# Edits to a minibinder against an archaeal AsnC/Lrp domain protein

## The starting design

The starting design is an 87-residue helical minibinder that lays its second helix against the target, an archaeal transcription regulator AsnC/Lrp ligand binding domain-containing protein.

Target sequence: MAQGSDMEQALTALYGEDQVAAVITLKVDTKEADRIATEISKFDAIQDVFLVTGDTDIVAKARFKNYKGLKEFVLQSLAPIAGIKDTKTLMVVTTYKESGAAKIQG

Starting binder sequence: SRELARRLRREIERLQRALREAKARPLPEEYYPELFEYEQFAQGMEKYLAQVERGEKPSANISLEEALALAERAVRDFMEIIERALQ

Co-folded model of the target and the binder:
Amino acid sequence: MAQGSDMEQALTALYGEDQVAAVITLKVDTKEADRIATEISKFDAIQDVFLVTGDTDIVAKARFKNYKGLKEFVLQSLAPIAGIKDTKTLMVVTTYKESGAAKIQG
Amino acid sequence: SRELARRLRREIERLQRALREAKARPLPEEYYPELFEYEQFAQGMEKYLAQVERGEKPSANISLEEALALAERAVRDFMEIIERALQ
């Protein structure tokens, strides 16, 4: 039987406990893209939002205090937005450069 | 070791397959939080193992023994969860 503490420990071991970042890609109804991107841009956790070409429509960069915050955002804030067809969450393992500034975590 | 990495690869592949099968069917929404967690776990383990296989120092600070134990438990627990969810 899965217990939250066991999987939480596993995710912490993989991604760390503090300062979790993610890149989120969204496929959306084309007519809704501007509205959805604008709505997403209003969340405090979202640092960047882009309409992009290619196989996805919107790419957003987000930062959270911890994994729980990321999970709650995706499932409770993002998922209910009408017009989203698909969401992919890519958790950041290592940040090498951010906002034009090189970063080595630590 | 090479043997531990091979075992870990097999467990990750088992979990990835189980996740694909679960997502191919309607799941009750109450299981979506767990599905999300296991998806993130599988992604993290794949990255970890790829780093090990390339001879790189993995970003995650866990030993191969710890990673294998975590993966074996995750596969067992996920199979149980999915069995309940699809009944």
């Amino acid at each position: 039987m899965a217990q939250g503490s066991d999987m939480e420990q596993a995710l912490t071991a993989l991604y760390g406990e503090d300062q979790v970042a993610a890149v989120i890609t969204l496929k959306v109804d084309t007519k809704e893209a501007d509205r959805i991107a604008t709505e997403i841009s209003k969340f405090d956790a979202i640092q960047d939002v882009f309409l992009v070409t290619g196989d996805t429509d919107i790419v957003a960069k987000a930062r959270f205090k911890n994994y729980k915050g990321l999970k709650e955002f995706v499932l409770q804030s993002l998922a209910p937005i009408a017009g989203i067809k698909d969401t992919k969450t890519l958790m950041v393992v290592t940040t090498y450069k951010e906002s034009g500034a090189a970063k080595i975590q630590g | 070791s090479r043997e531990l990495a091979r075992r870990l690869r097999r467990e990750i592949e088992r979990l990835q397959r189980a996740l694909r099968e679960a997502k191919a069917r309607p799941l009750p929404e109450e299981y979506y939080p767990e599905l999300f967690e296991y998806e993130q776990f599988a992604q993290g383990m794949e990255k970890y193992l790829a780093q090990v296989e390339r001879g790189e120092k993995p970003s995650a600070n866990i030993s191969l023994e710890e990673a294998l134990a975590l993966a074996e438990r995750a596969v067992r627990d996920f199979m149980e969860i999915i069995e309940r969810a699809l009944q």

All structures and binding effects here come from a prediction model, so they are plausible estimates rather than measurements.

On binder helix 2, P33 rests against target L75, and F36 fits among target Y67, K71, V74 and T89. Binder E37 forms a salt bridge with target K71, while binder Y38, F41 and M45 cover a hydrophobic stretch around target M7 and L14. Binder Q43 hydrogen-bonds to the backbone of target T89, on a strand. In the following loop, binder A60 meets target L14, and on helix 3, R73 pairs with target D6. This design is the current lead at the outset, and all edits are to the binder.

## Trial 1: G44Y/L70W

G44Y/L70W leaves predicted binding about the same. Binder G44, on helix 2, hydrogen-bonds through its backbone to target Y15. The tyrosine instead lies against target L14 and Y15 and bonds to the L14 backbone. On helix 3, the tryptophan trades the leucine's contact with target A10 for one with L14.

Binder F41 and A60 lose touch with target A10 and L14, respectively, so the larger rings may only redistribute contact. Neither edit is kept.

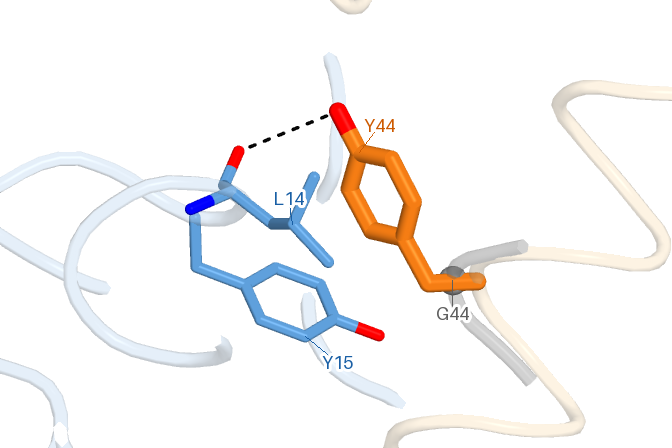
G44Y, with the old residue in gray, the new one in orange, and target L14 and Y15 in blue. Throughout, dashed lines are the polar contacts of just the one model drawn; the text counts only contacts that most of the models share.

## Trial 2: E37L

E37L is expected to hurt. The glutamate, on helix 2, lies against target M7, L11, Y67 and K71 and pairs its charge with K71. Leucine still reaches M7, L11 and K71 but gives up Y67 and the salt bridge. The bond from binder Q43 to the target T89 backbone also disappears. Despite its hydrophobic walls, this site appears to want a partner for the lysine, and E37 stays.

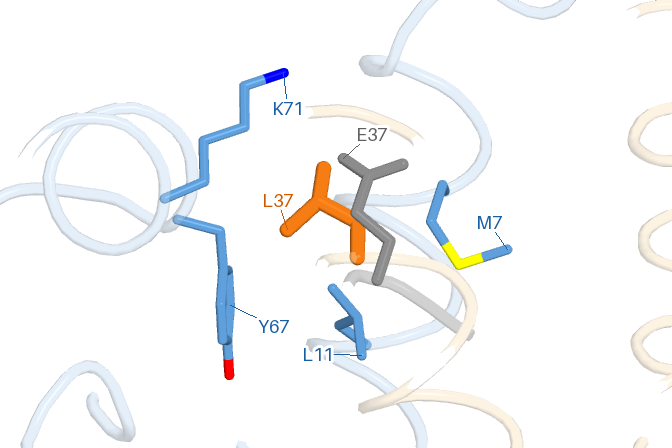
E37L among target M7, L11, Y67 and K71.

## Trial 3: G44E/D77M

G44E/D77M brings a large predicted loss. In the current lead, binder G44 bonds to target Y15, and D77 on helix 3 touches target A2. The edited binder cannot be placed reliably, so its contacts are unknown. A carboxylate beside target L14 and Y15 could be costly to bury, but its effect cannot be separated from that of D77M. Both edits are dropped.

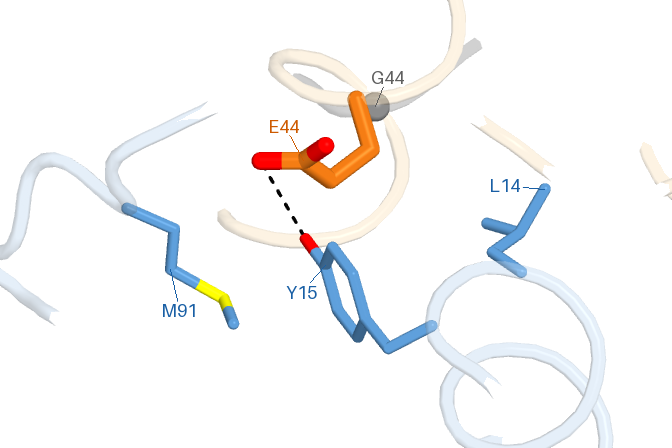
G44E with target L14, Y15 and M91.

## Trial 4: R73K

The predicted effect of R73K is neutral. Arginine on helix 3 forms a salt bridge with target D6, and lysine preserves the bridge while also resting against the aspartate. Either positive side chain seems able to serve here. The current lead retains R73.

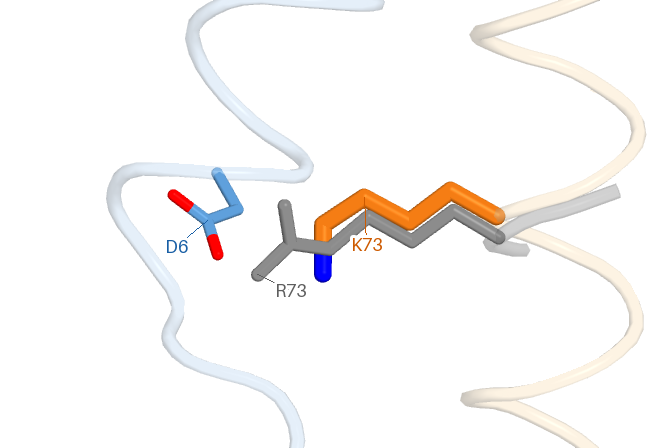
R73K beside target D6.

## Trial 5: F41I/R73L

With F41I/R73L, the design is predicted to bind worse. Binder F41 originally spans target M7, A10 and L14, and binder R73 pairs with target D6. The variant's position on the target is uncertain. Isoleucine probably covers less of the hydrophobic patch than the ring does, and leucine cannot form a salt bridge, so either edit could be responsible. Neither is carried forward.

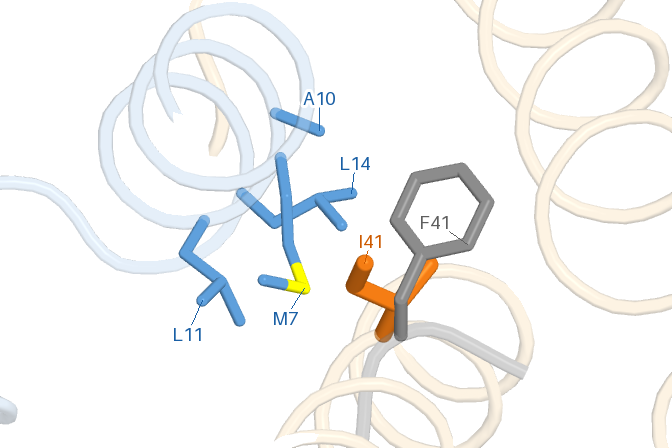
F41I with target M7, A10, L11 and L14.

## Trial 6: E37L/R73K

E37L/R73K has a negative predicted effect. Binder K73 maintains the bridge to target D6. Binder L37 again touches target M7, L11 and K71 without the glutamate's charge pairing, and binder Q43 again loses its bond to the target strand. Since R73K alone is neutral and E37L alone is unfavorable, the leucine is the likely cause. The current lead stands.

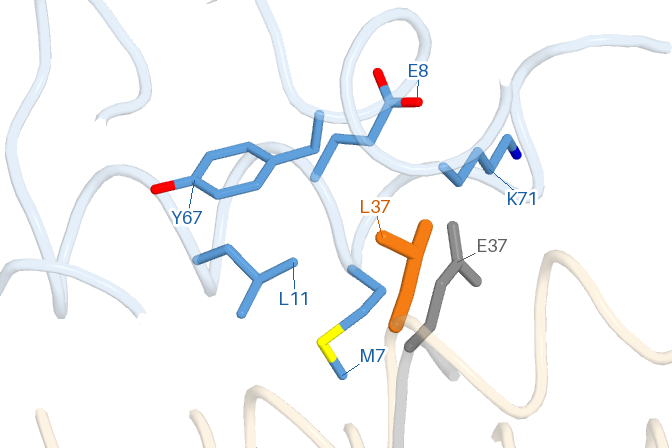
E37L with target M7, E8, L11, Y67 and K71.

## Trial 7: F36L/N61V

F36L/N61V is expected to hurt severely. The ring of binder F36 sits among target Y67, K71, V74 and T89, whereas loop residue N61 only grazes target A13. No dependable arrangement emerges for the edited complex. Losing the well-surrounded ring is the more obvious explanation, although a branched valine might also disturb the loop. The pair is discarded.

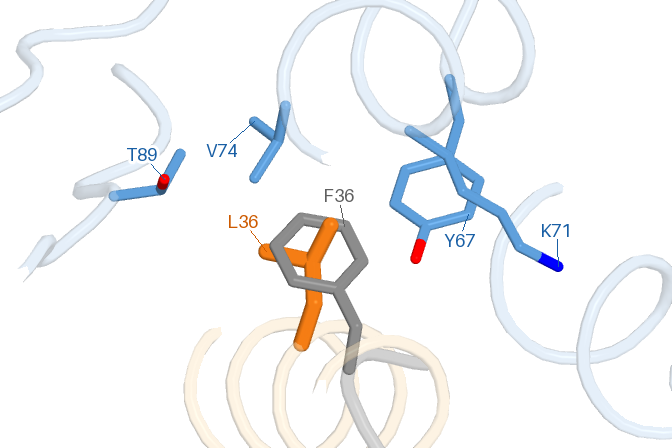
F36L with target Y67, K71, V74 and T89.

## Trial 8: F36A/Q43I

F36A/Q43I gives a predicted loss. Alanine makes no lasting contact where the ring sat, and isoleucine replaces the glutamine's bond to the target T89 backbone with a contact to target V93. Binder P33 also leaves target L75, suggesting that this end of helix 2 loosens. New interactions, including a bond from binder K47 to the target V93 backbone, apparently do not compensate. Neither edit is kept.

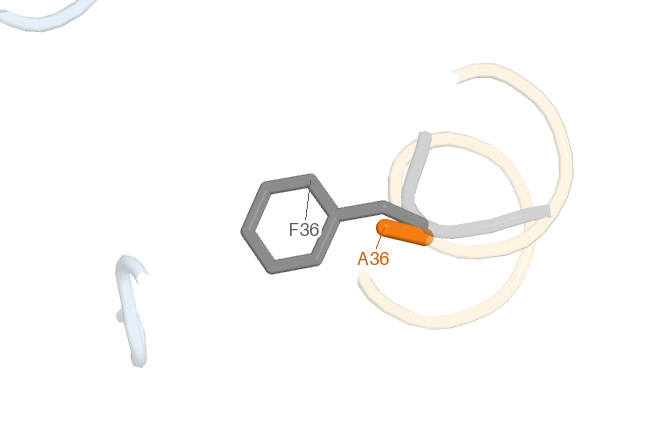
F36A, with the old binder laid onto the new pose.

## Trial 9: E37V

The E37V variant is predicted to bind worse. Of the glutamate's target neighbors, M7, L11, Y67 and K71, the short valine retains only M7. Like leucine, it removes the salt bridge, which strengthens the inference that a nonpolar side chain cannot replace the acid. E37 remains in the current lead.

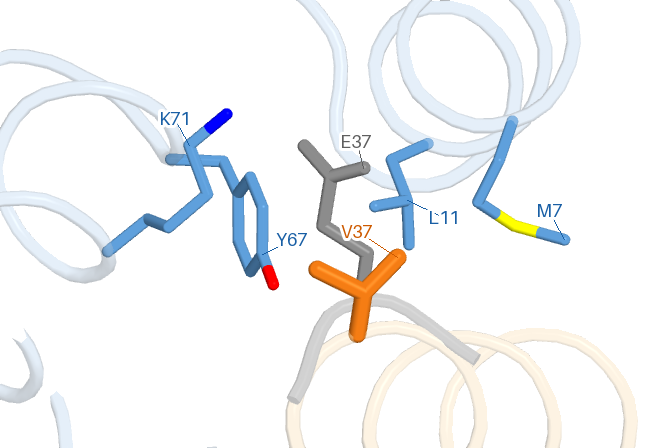
E37V with target M7, L11, Y67 and K71.

## Trial 10: F36L/G44L

For F36L/G44L, the predicted effect is negative. Binder L36 merely brushes target T89, losing the ring's contacts with Y67, K71 and V74. Binder L44 lies against target L14 and Y15 in place of the glycine's backbone bond. The binder shifts, and its P33 separates from target L75. This fits a need for the ring at position 36, though added bulk at 44 may contribute. Both edits are set aside.

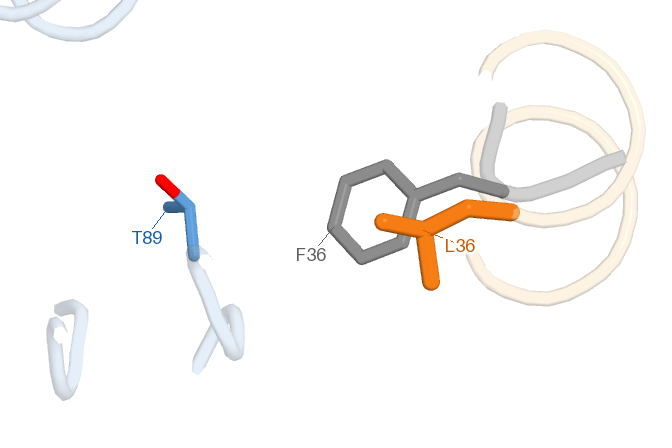
F36L near target T89, with the old binder laid onto the new pose.

## Trial 11: E37D/A60P

E37D/A60P brings a large predicted gain. Aspartate, one methylene shorter than glutamate, keeps the salt bridge to target K71 and the contacts with M7 and L11, and it now hydrogen-bonds to target Y67. In the loop, proline extends the alanine's contact with target L14 to A13. Binder Q40 exchanges target M91 for Y67.

The shorter acid may fit its polar partners more closely, and proline may stiffen the loop, but their shares of the gain are unresolved. This variant becomes the current lead.

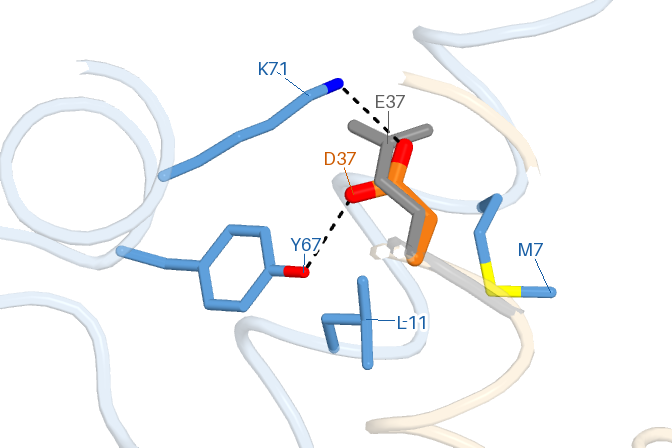
E37D among target M7, L11, Y67 and K71.

## Trial 12: D37L

D37L is predicted to make binding far worse. It removes the carboxylate that engages target Y67 and K71, and the binder no longer has a trustworthy placement. Binder P60 is still present, so the proline appears unable to sustain the interface when leucine replaces the acid. D37 is retained.

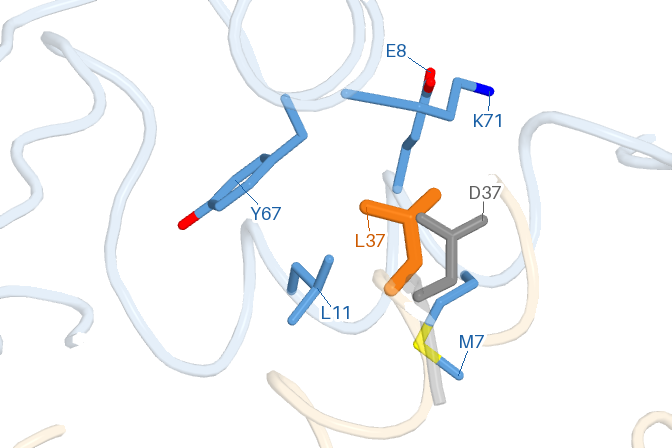
D37L with target M7, E8, L11, Y67 and K71.

## Trial 13: D37I/P60F

D37I/P60F is expected to hurt. Isoleucine stays against target M7, L11 and K71 but forfeits the hydrogen bond and the salt bridge. Phenylalanine reaches target L14, Y15 and V93, where proline met A13 and L14. The missing acid again offers an explanation, although a more flexible loop could also matter. The current lead keeps D37 and P60.

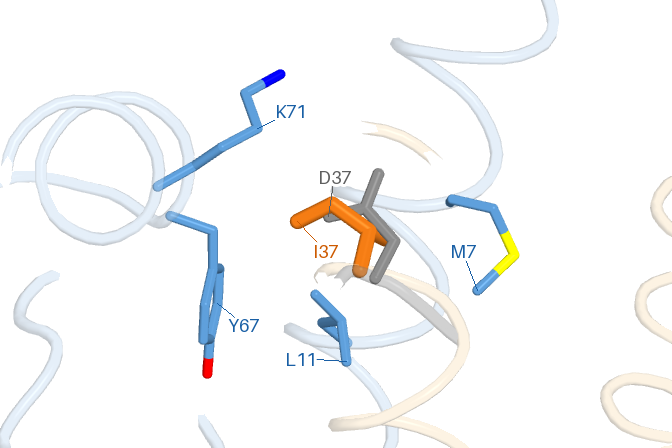
D37I among target M7, L11, Y67 and K71.

## Trial 14: A50R

The predicted effect of A50R is positive. Neither alanine nor arginine at this helix 2 position makes a persistent contact with the target, so direct contacts do not explain the result.

Elsewhere, binder Q40 gains a bond to the target T89 backbone and regains target M91, while the backbones of binder Q40 and G44 release target Y15. Binder D37 also comes against target E8, a like charge. The benefit may be indirect. A50R joins E37D/A60P in the current lead.

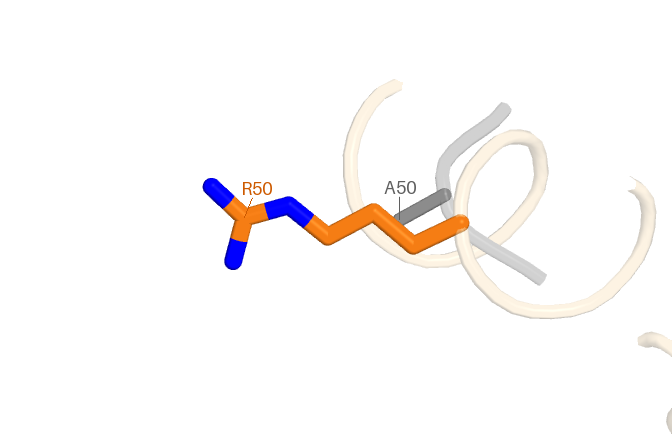
A50R, with no target residue close enough to be drawn.

## Trial 15: Q43N

Q43N results in a predicted loss. In the current lead, binder Q43 hydrogen-bonds to target K88 and to the T89 backbone. Asparagine offers the same amide on a shorter arm and only skims target Y15 and T89. Binder Q40 also loses its bond to T89. Reach therefore seems to matter along this strand, and Q43 stays.

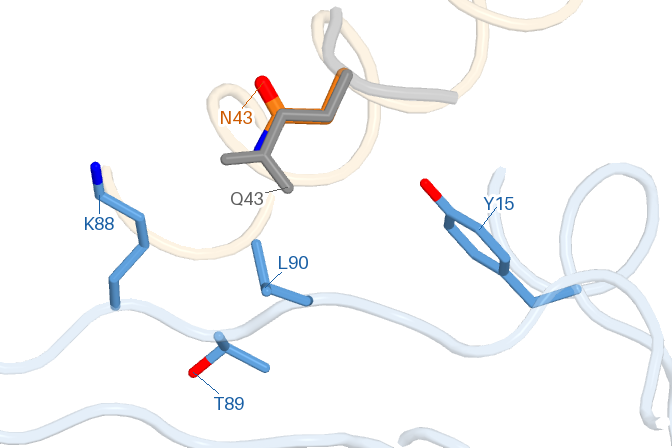
Q43N with target Y15, K88, T89 and L90.

## Trial 16: P33V

P33V has a strongly negative predicted effect. Valine keeps the proline's contact with target L75 and adds K71, so the local contacts do not account for the loss. Farther along, binder Q40 parts from target M91. Proline may shape this end of helix 2 in a way that valine cannot, though that is conjecture. The edit is dropped.

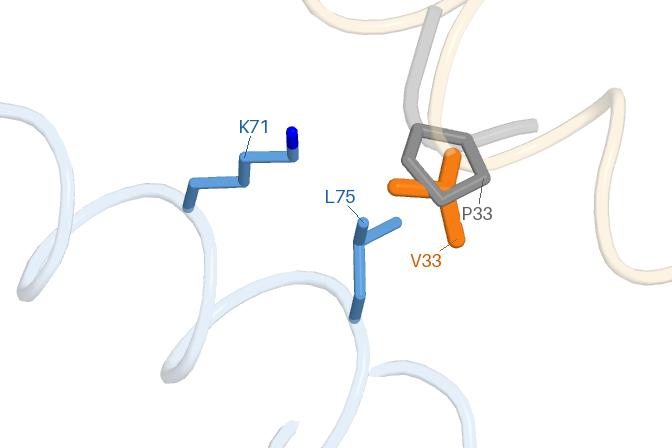
P33V beside target K71 and L75.

## The final design

The best design overall carries E37D/A50R/A60P. It has a confidently modelled interface and is predicted to bind far better than the start.

Final binder sequence: SRELARRLRREIERLQRALREAKARPLPEEYYPELFDYEQFAQGMEKYLRQVERGEKPSPNISLEEALALAERAVRDFMEIIERALQ

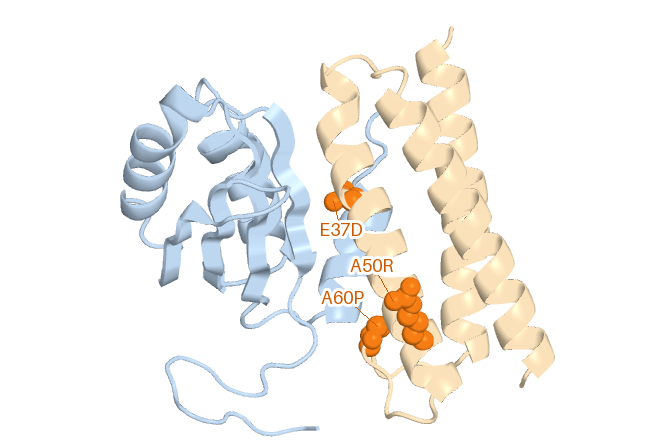
The final complex, with the target in pale blue, the binder in pale orange, and the side chains from E37D/A50R/A60P as orange spheres.

## What this target wants from a binder

The predictions most clearly favor an acid at binder position 37, paired with target K71. Aspartate, which also bonds to target Y67, does best, in combination with a loop proline at position 60 against target L14. Single edits also support proline at 33, beside target L75, and glutamine at 43, long enough to reach target K88 and T89. Binder Q40 bonds to the same strand, and arginine is favored at 50 without an evident partner.

The modelled hydrophobic contact centers on binder F36, among target Y67, K71, V74 and T89, and binder F41, over target M7, L11 and L14. Both rings appear worth keeping, although the evidence comes only from paired edits. At binder position 73, arginine or lysine suits target D6.

The predictions disfavor nonpolar residues at binder position 37, valine at 33 and a shorter amide at 43. Less certainly, they argue against smaller side chains at 36 and 41 and an acid at 44. Extra aromatic bulk at 44 and 70 together brings no predicted gain.